# Designing a nanobody against a NO VEIN domain protein

The target is a bacterial protein, Protein NO VEIN C-terminal domain-containing protein.

Target sequence: MPIAGYMSLCKERAPIISSRDKGGSQTHIAYNRGSSFVTHYQVDGVIIKSGNKCDFLLINEDKKTAYLIELKGSDLSWAAMQLQATEQTLSEQLAPYQPLQYRIVANKCRTNEIETAEFKKYRKLWKKRLVYKSVKYEENI

Starting nanobody, numbered sequentially along its chain: QVQLQESGGGLVQAGGSLRLSCAASGNTSGVLYYGWYRQAPGKEREFVAAIADSGTTVYADSVKGRFTISRDNAKNTVYLQMNSLKPEDTAVYYCASSDEEYWGQGTQVTVSS

Backbone model:
């Protein structure tokens, strides 16, 4: 079931789902080639109104996968912290979709930020479930 | 603000081909994708194919390999080439933009045995 009390931003079997803040240039695009039942939510300012949170949540209900999506400027460690906080806040609602997928789309993924001890912690924790890209990331879901 | 007009439907024998057109007008900036949907009598409207602004395509399993969606940016027109048509493809075909608030009036495709 979708996140209780909130309406999905997309149609149930939408073929393509885009996550983008108004005024922002960073974009996540998901291709729903299997025509799965999908839901898409704005987290920031809607589901979670205060404290640390990511921007969007995308769920493929048929595959039981959930994507936490952060569209961020240049602070990768801060972006990862917001994804982790969102997972913790929504732990009950997201339990059916573990382990989660984590996506950061930043202005620029700088080498010095990627190699910080703090960001390496998240890279080790989430491994292949963490994807961080500059400007745009497209994937099949 | 986006207006969509379908054309190109008709009667065709099984195994035949048709090409549908969807002319888009109005404020088309910001449209993520255009899609084709169809509705047979007594059935729910179903997804057929979509094409993103980038040119990436998505197809329903039932039409993969037989249908091809394409786009002519200069004419702001989306096409659906339908080959190897089957009686099961008989439906009213609708074009929609990604916001899906509005649909065209549709164009009838009838595939005879």
């Amino acid at each position: 079931m979708p996140i209780a009390g909130y309406m999905s931003l997309c149609k149930e079997r939408a073929p393509i789902i885009s996550s983008r803040d108004k005024g922002g240039s960073q974009t996540h695009i998901a291709y729903n080639r299997g025509s799965s039942f999908v839901t898409h939510y704005q987290v920031d300012g809607v589901i979670i109104k205060s404290g640390n949170k990511c921007d969007f949540l995308l769920i493929n209900e048929d595959k039981k996968t959930a994507y936490l999506i952060e569209l961020k400027g240049s602070d990768l460690s801060w972006a990862a912290m917001q994804l982790q906080a969102t997972e913790q806040t929504l732990s009950e609602q997201l339990a059916p979709y573990q382990p989660l997928q984590y996506r950061i789309v930043a202005n620029k993924c700088r080498t010095n930020e990627i190699e910080t001890a703090e960001f390496k912690k998240y890279r080790k924790l989430w491994k292949k479930r963490l994807v961080y890209k500059s400007v745009k990331y497209e994937e099949n879901i | 603000q986006v207006q969509l007009q379908e054309s190109g439907g008709g009667l065709v024998q099984a195994g035949g081909s048709l090409r549908l057109s969807c002319a888009a007008s109005g404020n088309t900036s910001g449209v993520l994708y255009y899609g084709w949907y169809r509705q047979a009598p007594g059935k729910e409207r179903e997804f057929v194919a979509a094409i993103a602004d980038s040119g990436t395509t998505v197809y329903a399993d039932s039409v993969k390999g037989r249908f091809t969606i394409s786009r002519d940016n200069a004419k702001n027109t989306v096409y659906l080439q339908m080959n190897s048509l089957k009686p099961e493809d008989t439906a009213v075909y609708y074009c929609a933009s990604s916001d899906e608030e509005y649909w065209g009036q549709g164009t009838q495709v009838t595939v005879s045995s």

All structures and binding effects here are computed, and none has been tested by experiment.

## CDR1 and the hydrophobic patch

Binder Y33, in CDR1, rests against the target's P15 and I16. Should we expect tighter or looser binding after Y33V?

Result: Much looser, by prediction. The mutant finds no reliable binding position, perhaps because valine, which branches close to the backbone, fits poorly here. The starting design remains the running best.

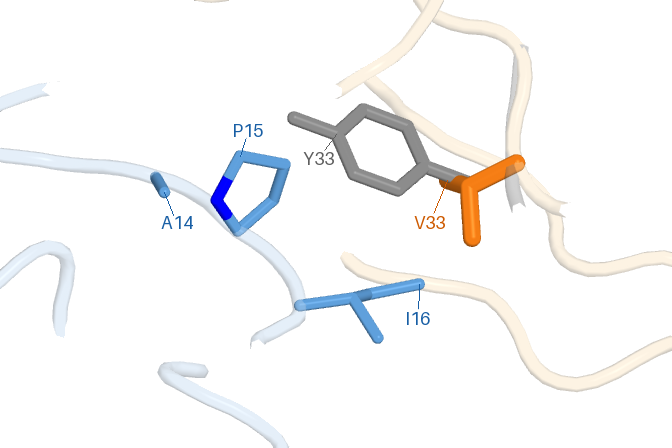
Y33V overlaid on the earlier pose, with the old side chain gray, the new one orange, and target A14, P15 and I16 blue. Dashes in these pictures mark polar contacts in a single prediction; only those that persist from model to model count as bonds in the text.

## CDR2 and the neighbouring loops

Binder T56 lies against target Y31, while S98 in CDR3 has no steady partner. Which way does predicted binding move with T56N and S98E?

Result: Upward, and this mutant becomes the running best. N56 hydrogen-bonds to target Y31 and E138, and E98 forms a salt bridge with target R20. Binder G30, D53 and S54 gain polar links to target R20, K136 and E138 respectively, though binder L32 leaves target I16. The richer polar network probably helps, but neither mutation can take sole credit.

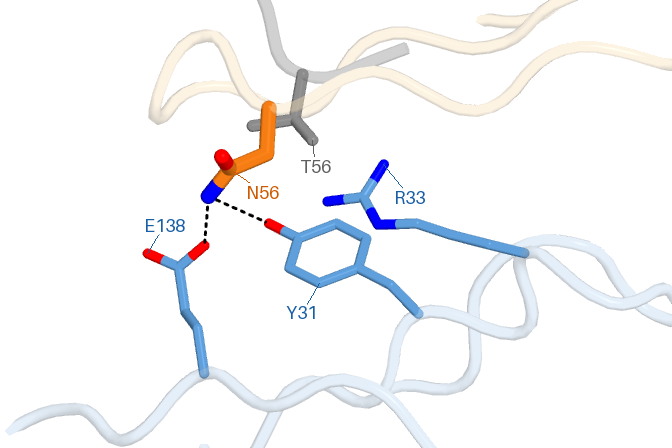
T56N with target Y31, R33 and E138.

Binder A50 only grazes target I16, and T57 makes a backbone hydrogen bond to target R33. What do A50F and T57E do to the strength of the complex?

Result: They are predicted to weaken it greatly. F50 reaches target P15 and I16, and the backbone bond survives. However, binder V58 loses target R33, and binder D53 sits near the similarly negative target E138. The large ring may displace the loop.

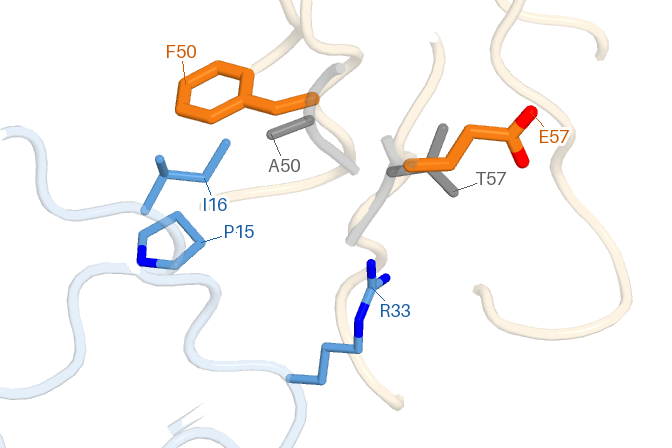
A50F and T57E with target P15, I16 and R33.

Binder N56 bonds to target Y31 and E138, while V58 nestles among target P15, I16, Y31 and R33. Do N56Y and V58F favour binding or disfavour it?

Result: They strongly disfavour it in the model, leaving no convincing placement. Two aromatic rings may overcrowd this area while sacrificing the asparagine's bonds.

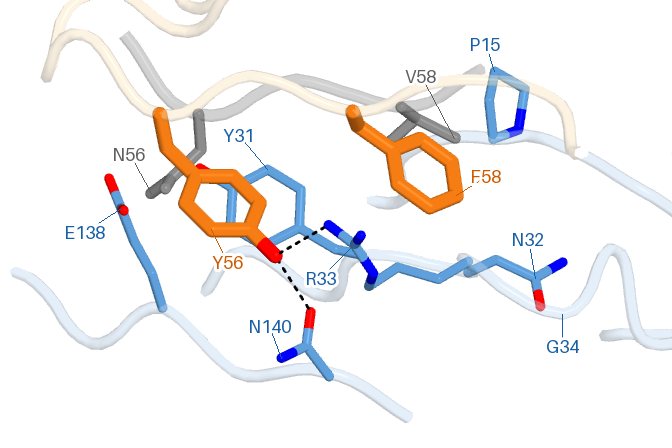
N56Y and V58F with target residues including P15, Y31, R33 and E138.

Binder G30 makes a backbone hydrogen bond to target R20. Is binding tighter or looser after G30W together with V58K, which replaces that same nestled valine?

Result: Far looser, as modelled, with no dependable arrangement of the chains. The bulk of tryptophan could be responsible, as could a positive lysine beside target R33.

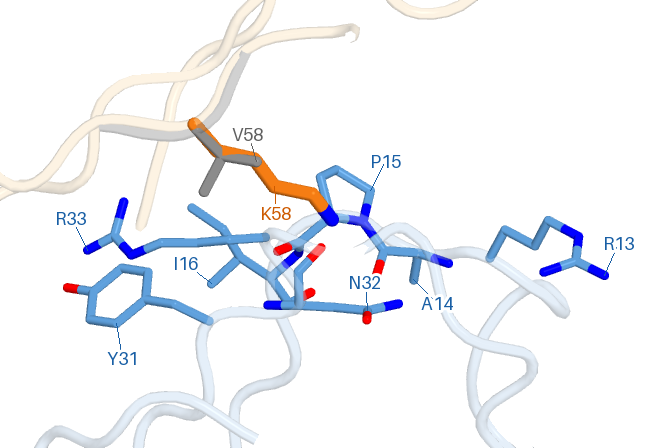
V58K overlaid on the earlier pose, with target residues including P15, I16, Y31 and R33.

## CDR1 and CDR2 along the target's strands

Binder L32 leans on target R20, and S54 hydrogen-bonds to target Y31 and E138. In which direction do L32Q and S54N move predicted binding?

Result: Sharply downward. N54 keeps both partners, but Q32 merely brushes target S18, R20 and T27. Binder G30 and E98 lose their bonds to target R20, and binder D53 loses its bridge to target K136. A polar side chain at 32 may seat the loop less well.

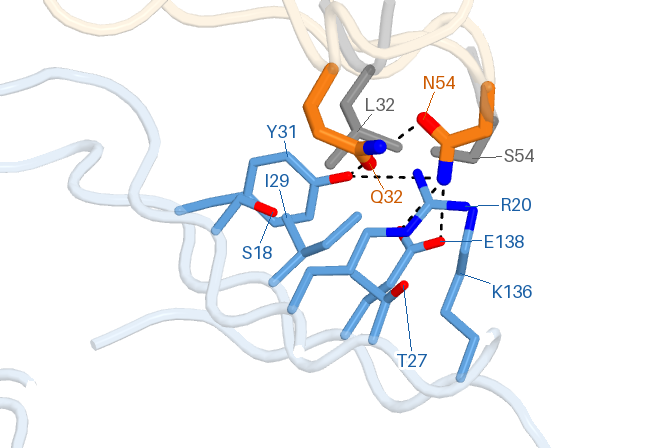
L32Q and S54N with target residues including S18, R20, Y31 and E138.

Return to binder L32, against target R20. What does L32V alone do to the complex?

Result: It is predicted to strengthen it, and joins the running best. V32 settles against target S18, although binder E100 loses a salt bridge with target K11. A shorter hydrophobic side chain probably fits this strand better.

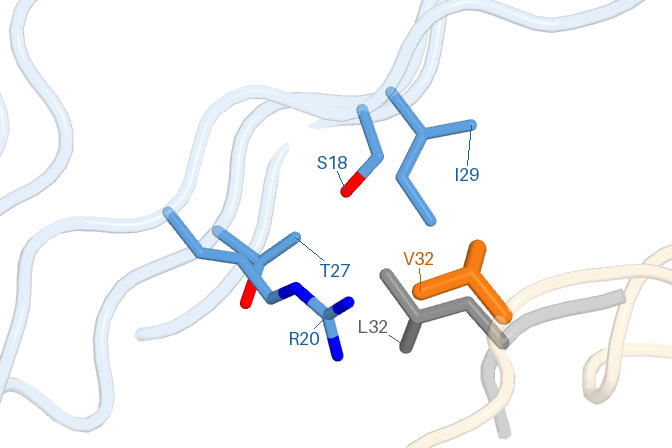
L32V with target S18, R20, T27 and I29.

Binder G30 still has its backbone bond to target R20, and A52 touches target Y31. Is binding favoured or disfavoured by G30S with A52V?

Result: Heavily disfavoured, by prediction. Both contacts persist and binder E100 regains its bridge, but binder V32 loses target S18, and binder Y33 and A50 lose target P15. The added volume may hold neighbouring residues away from the surface.

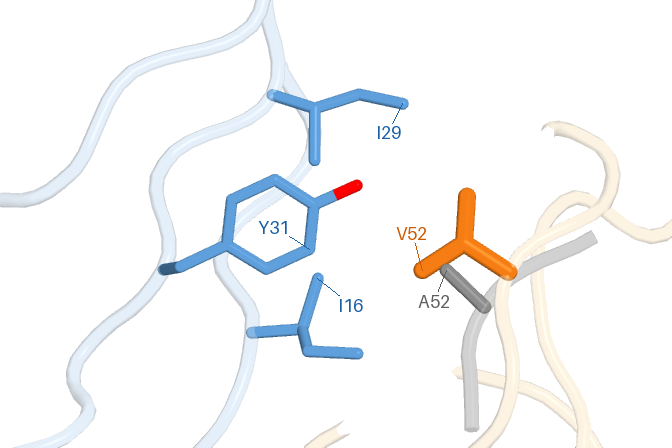
A52V with target I16, I29 and Y31.

Binder Y33 covers target P15 and I16, with A52 against target Y31. Tighter or looser after Y33V and A52M?

Result: Predicted binding is much looser, and no trustworthy placement emerges. Y33V behaved similarly alone in the starting design, so methionine evidently offers no rescue, though its own effect is unclear.

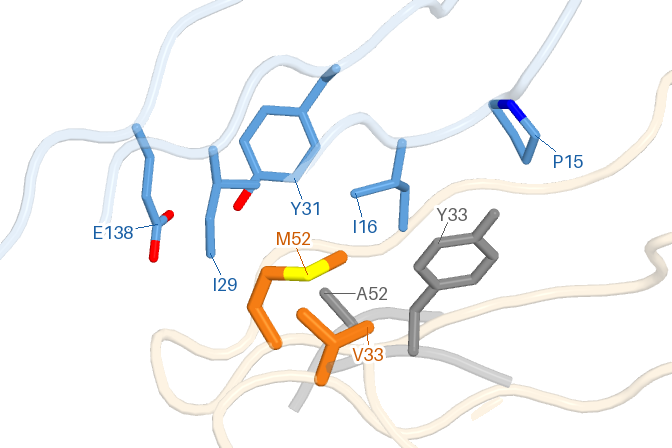
Y33V and A52M with target residues including P15, I16 and Y31.

## Around target P15, I16 and R20

Binder V58 contacts target P15, I16, Y31 and R33, while G30 bonds to target R20. Which way does binding go with G30S and V58L?

Result: Steeply down in the model. The backbone bond remains, but L58 keeps only target P15 and R33. Binder Y33 and A50 lose P15, and binder D53 approaches the like charge of target E138. Leucine may be the wrong shape for this site.

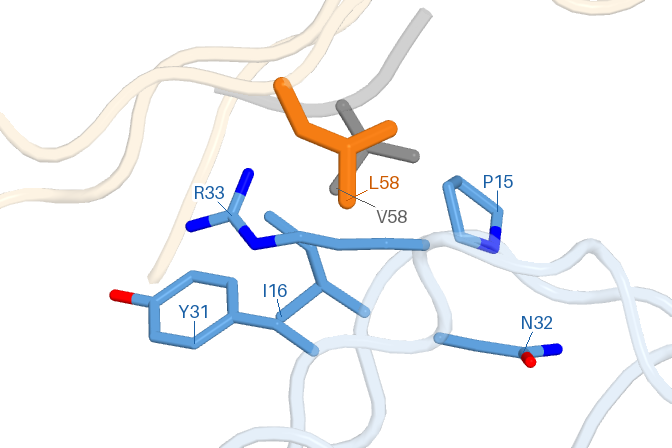
V58L with target P15, I16, Y31, N32 and R33.

In the running best, binder E98 now only skims target S18 and R20. How does E98Y affect the strength of the complex?

Result: It weakens the modelled complex considerably. Y98 makes just a glancing contact with target S18. Losing a negative charge near target R20 may matter, but these faint contacts do not explain so large a drop.

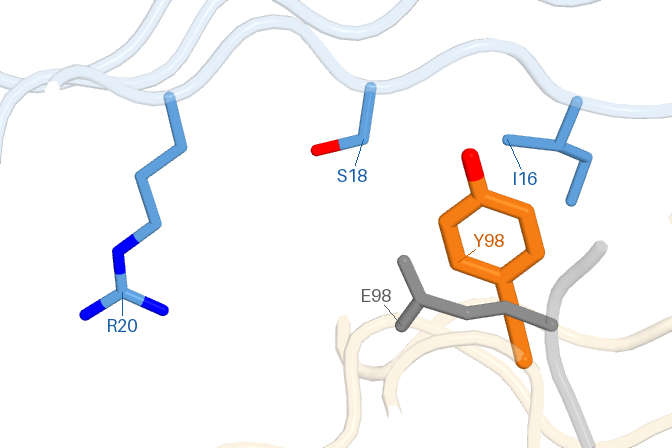
E98Y with target I16, S18 and R20.

V58I adds a single carbon to the binder valine lying among target P15, I16, Y31 and R33. Does that favour binding or disfavour it?

Result: It is predicted to disfavour it strongly. I58 loses target I16 while retaining the other partners. Because this mutation comes alone, it is the clearest sign that the site has little room for more than valine.

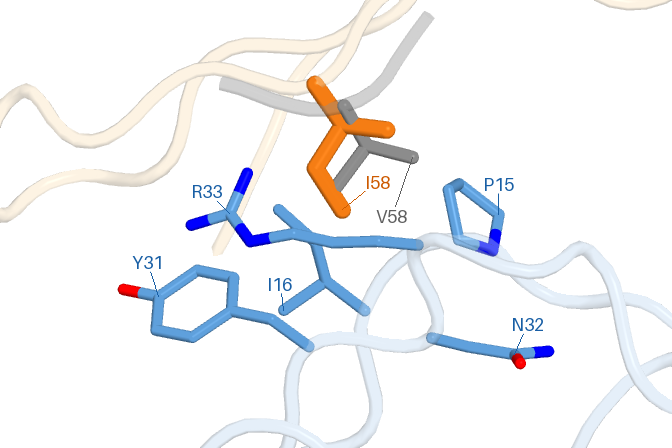
V58I with target P15, I16, Y31, N32 and R33.

Binder Y33 still rests on target P15 and I16, and T57 has its backbone bond to target R33. Tighter or looser after Y33A and T57Y?

Result: Tighter, by prediction, and both mutations enter the running best. A33 touches target I16, Y57 keeps the backbone bond, and binder E98 gains a hydrogen bond to target S18. Binder V32 and V58 lose target S18 and I16 respectively, and binder N56 loses its hydrogen bond to target Y31. Alanine may let the surfaces resettle in a way valine cannot, though Y57 could also contribute.

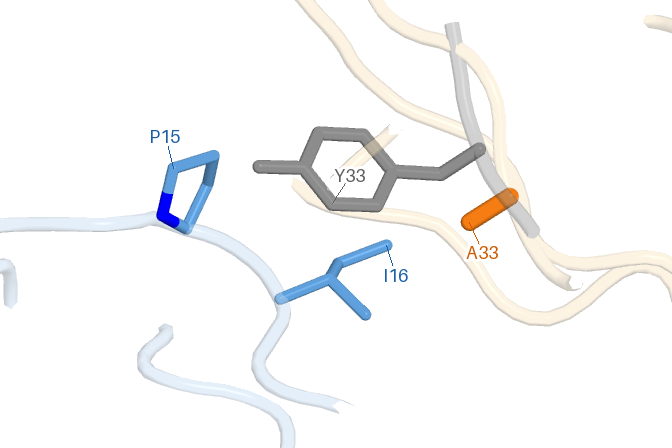
Y33A with target P15 and I16.

## CDR2 at target Y31, and the CDR3 contacts

Binder N56 lies on target Y31 and hydrogen-bonds to target E138, while E100 touches target K11. In which direction do N56I and E100Q shift predicted binding?

Result: Downward. I56 touches both partners, but its side chain cannot hydrogen-bond, and Q100 scarcely reaches target K11. Binder S54 loses its bond to target Y31, and binder V58 leaves target P15. Poorer polar pairing at either mutated site is a plausible cause.

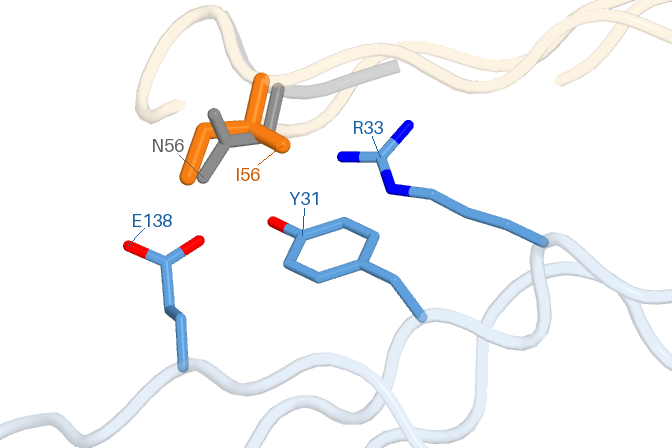
N56I with target Y31, R33 and E138.

Binder E98 now lies against target I16 and bonds to target S18, while N56 holds target Y31 and E138. What does restoring the original residues, through N56T and E98S, do to the complex?

Result: It is predicted to weaken it severely, leaving no credible docking. At least one of these polar side chains apparently still matters.

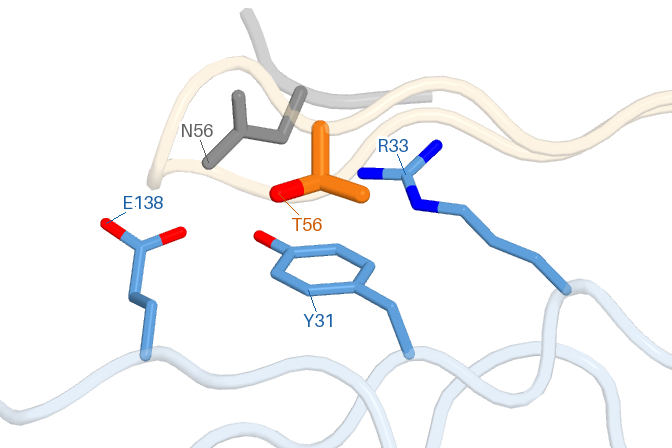
N56T overlaid on the earlier pose, with target Y31, R33 and E138.

Binder A50 sits against target I16, and A52 against target Y31. Do A50S and A52K favour binding or disfavour it?

Result: They greatly disfavour predicted binding, and the mutant's placement is uncertain. A hydroxyl and a long charged chain probably suit these close, nonpolar contacts less well than methyl groups do.

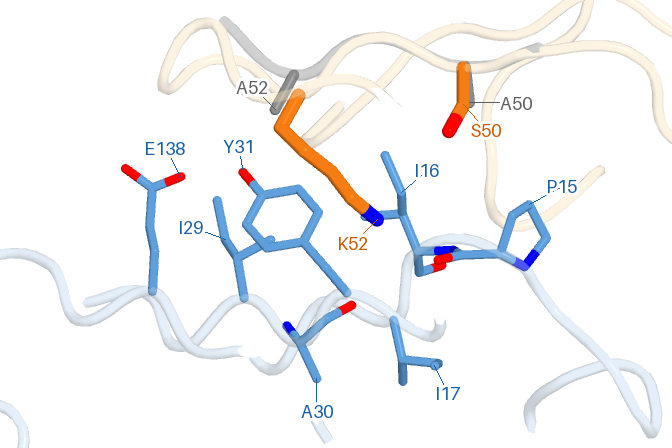
A50S and A52K overlaid on the earlier pose, with target residues including I16, I29 and Y31.

## What this target wants

The best design carries L32V, Y33A, T56N, T57Y and S98E. It is predicted to bind far better than the starting nanobody, through a confidently modelled interface.

Final sequence: QVQLQESGGGLVQAGGSLRLSCAASGNTSGVVAYGWYRQAPGKEREFVAAIADSGNYVYADSVKGRFTISRDNAKNTVYLQMNSLKPEDTAVYYCASEDEEYWGQGTQVTVSS

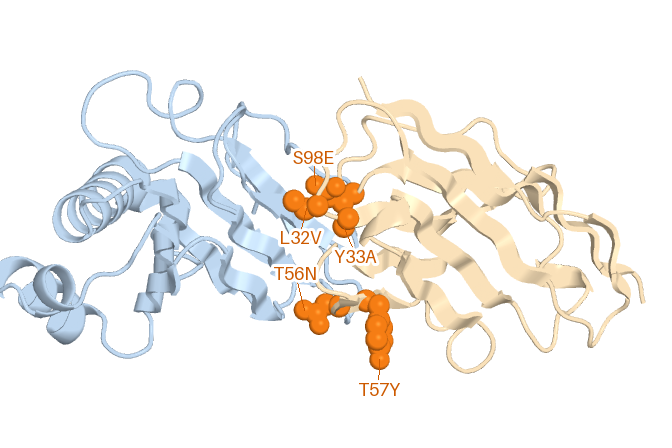
The whole final complex, with the target pale blue, the binder pale orange, and side chains that differ from the start as orange spheres.

The predictions favour compact nonpolar side chains over the target's hydrophobic surface: binder V32 on target I29, A33 and A50 on target I16, A52 on target Y31, and V58 among target P15, Y31 and R33. The binder's framework F47 also covers target P15.

Around these, they favour matched polar groups. Binder D53 pairs with target K136, binder S54 and N56 hydrogen-bond to target E138, binder E98 bonds to target S18, and binder E100 lies against target K11. Backbone hydrogen bonds link binder S29 to target R20 and binder Y57 to target R33.

The predictions argue against valine at binder position 33, tyrosine at 98, and even a small enlargement of V58. With less certainty, since those mutations came in pairs, they also discourage bulk or polarity at 50 and 52, glutamine at 32, and replacing G30 or N56.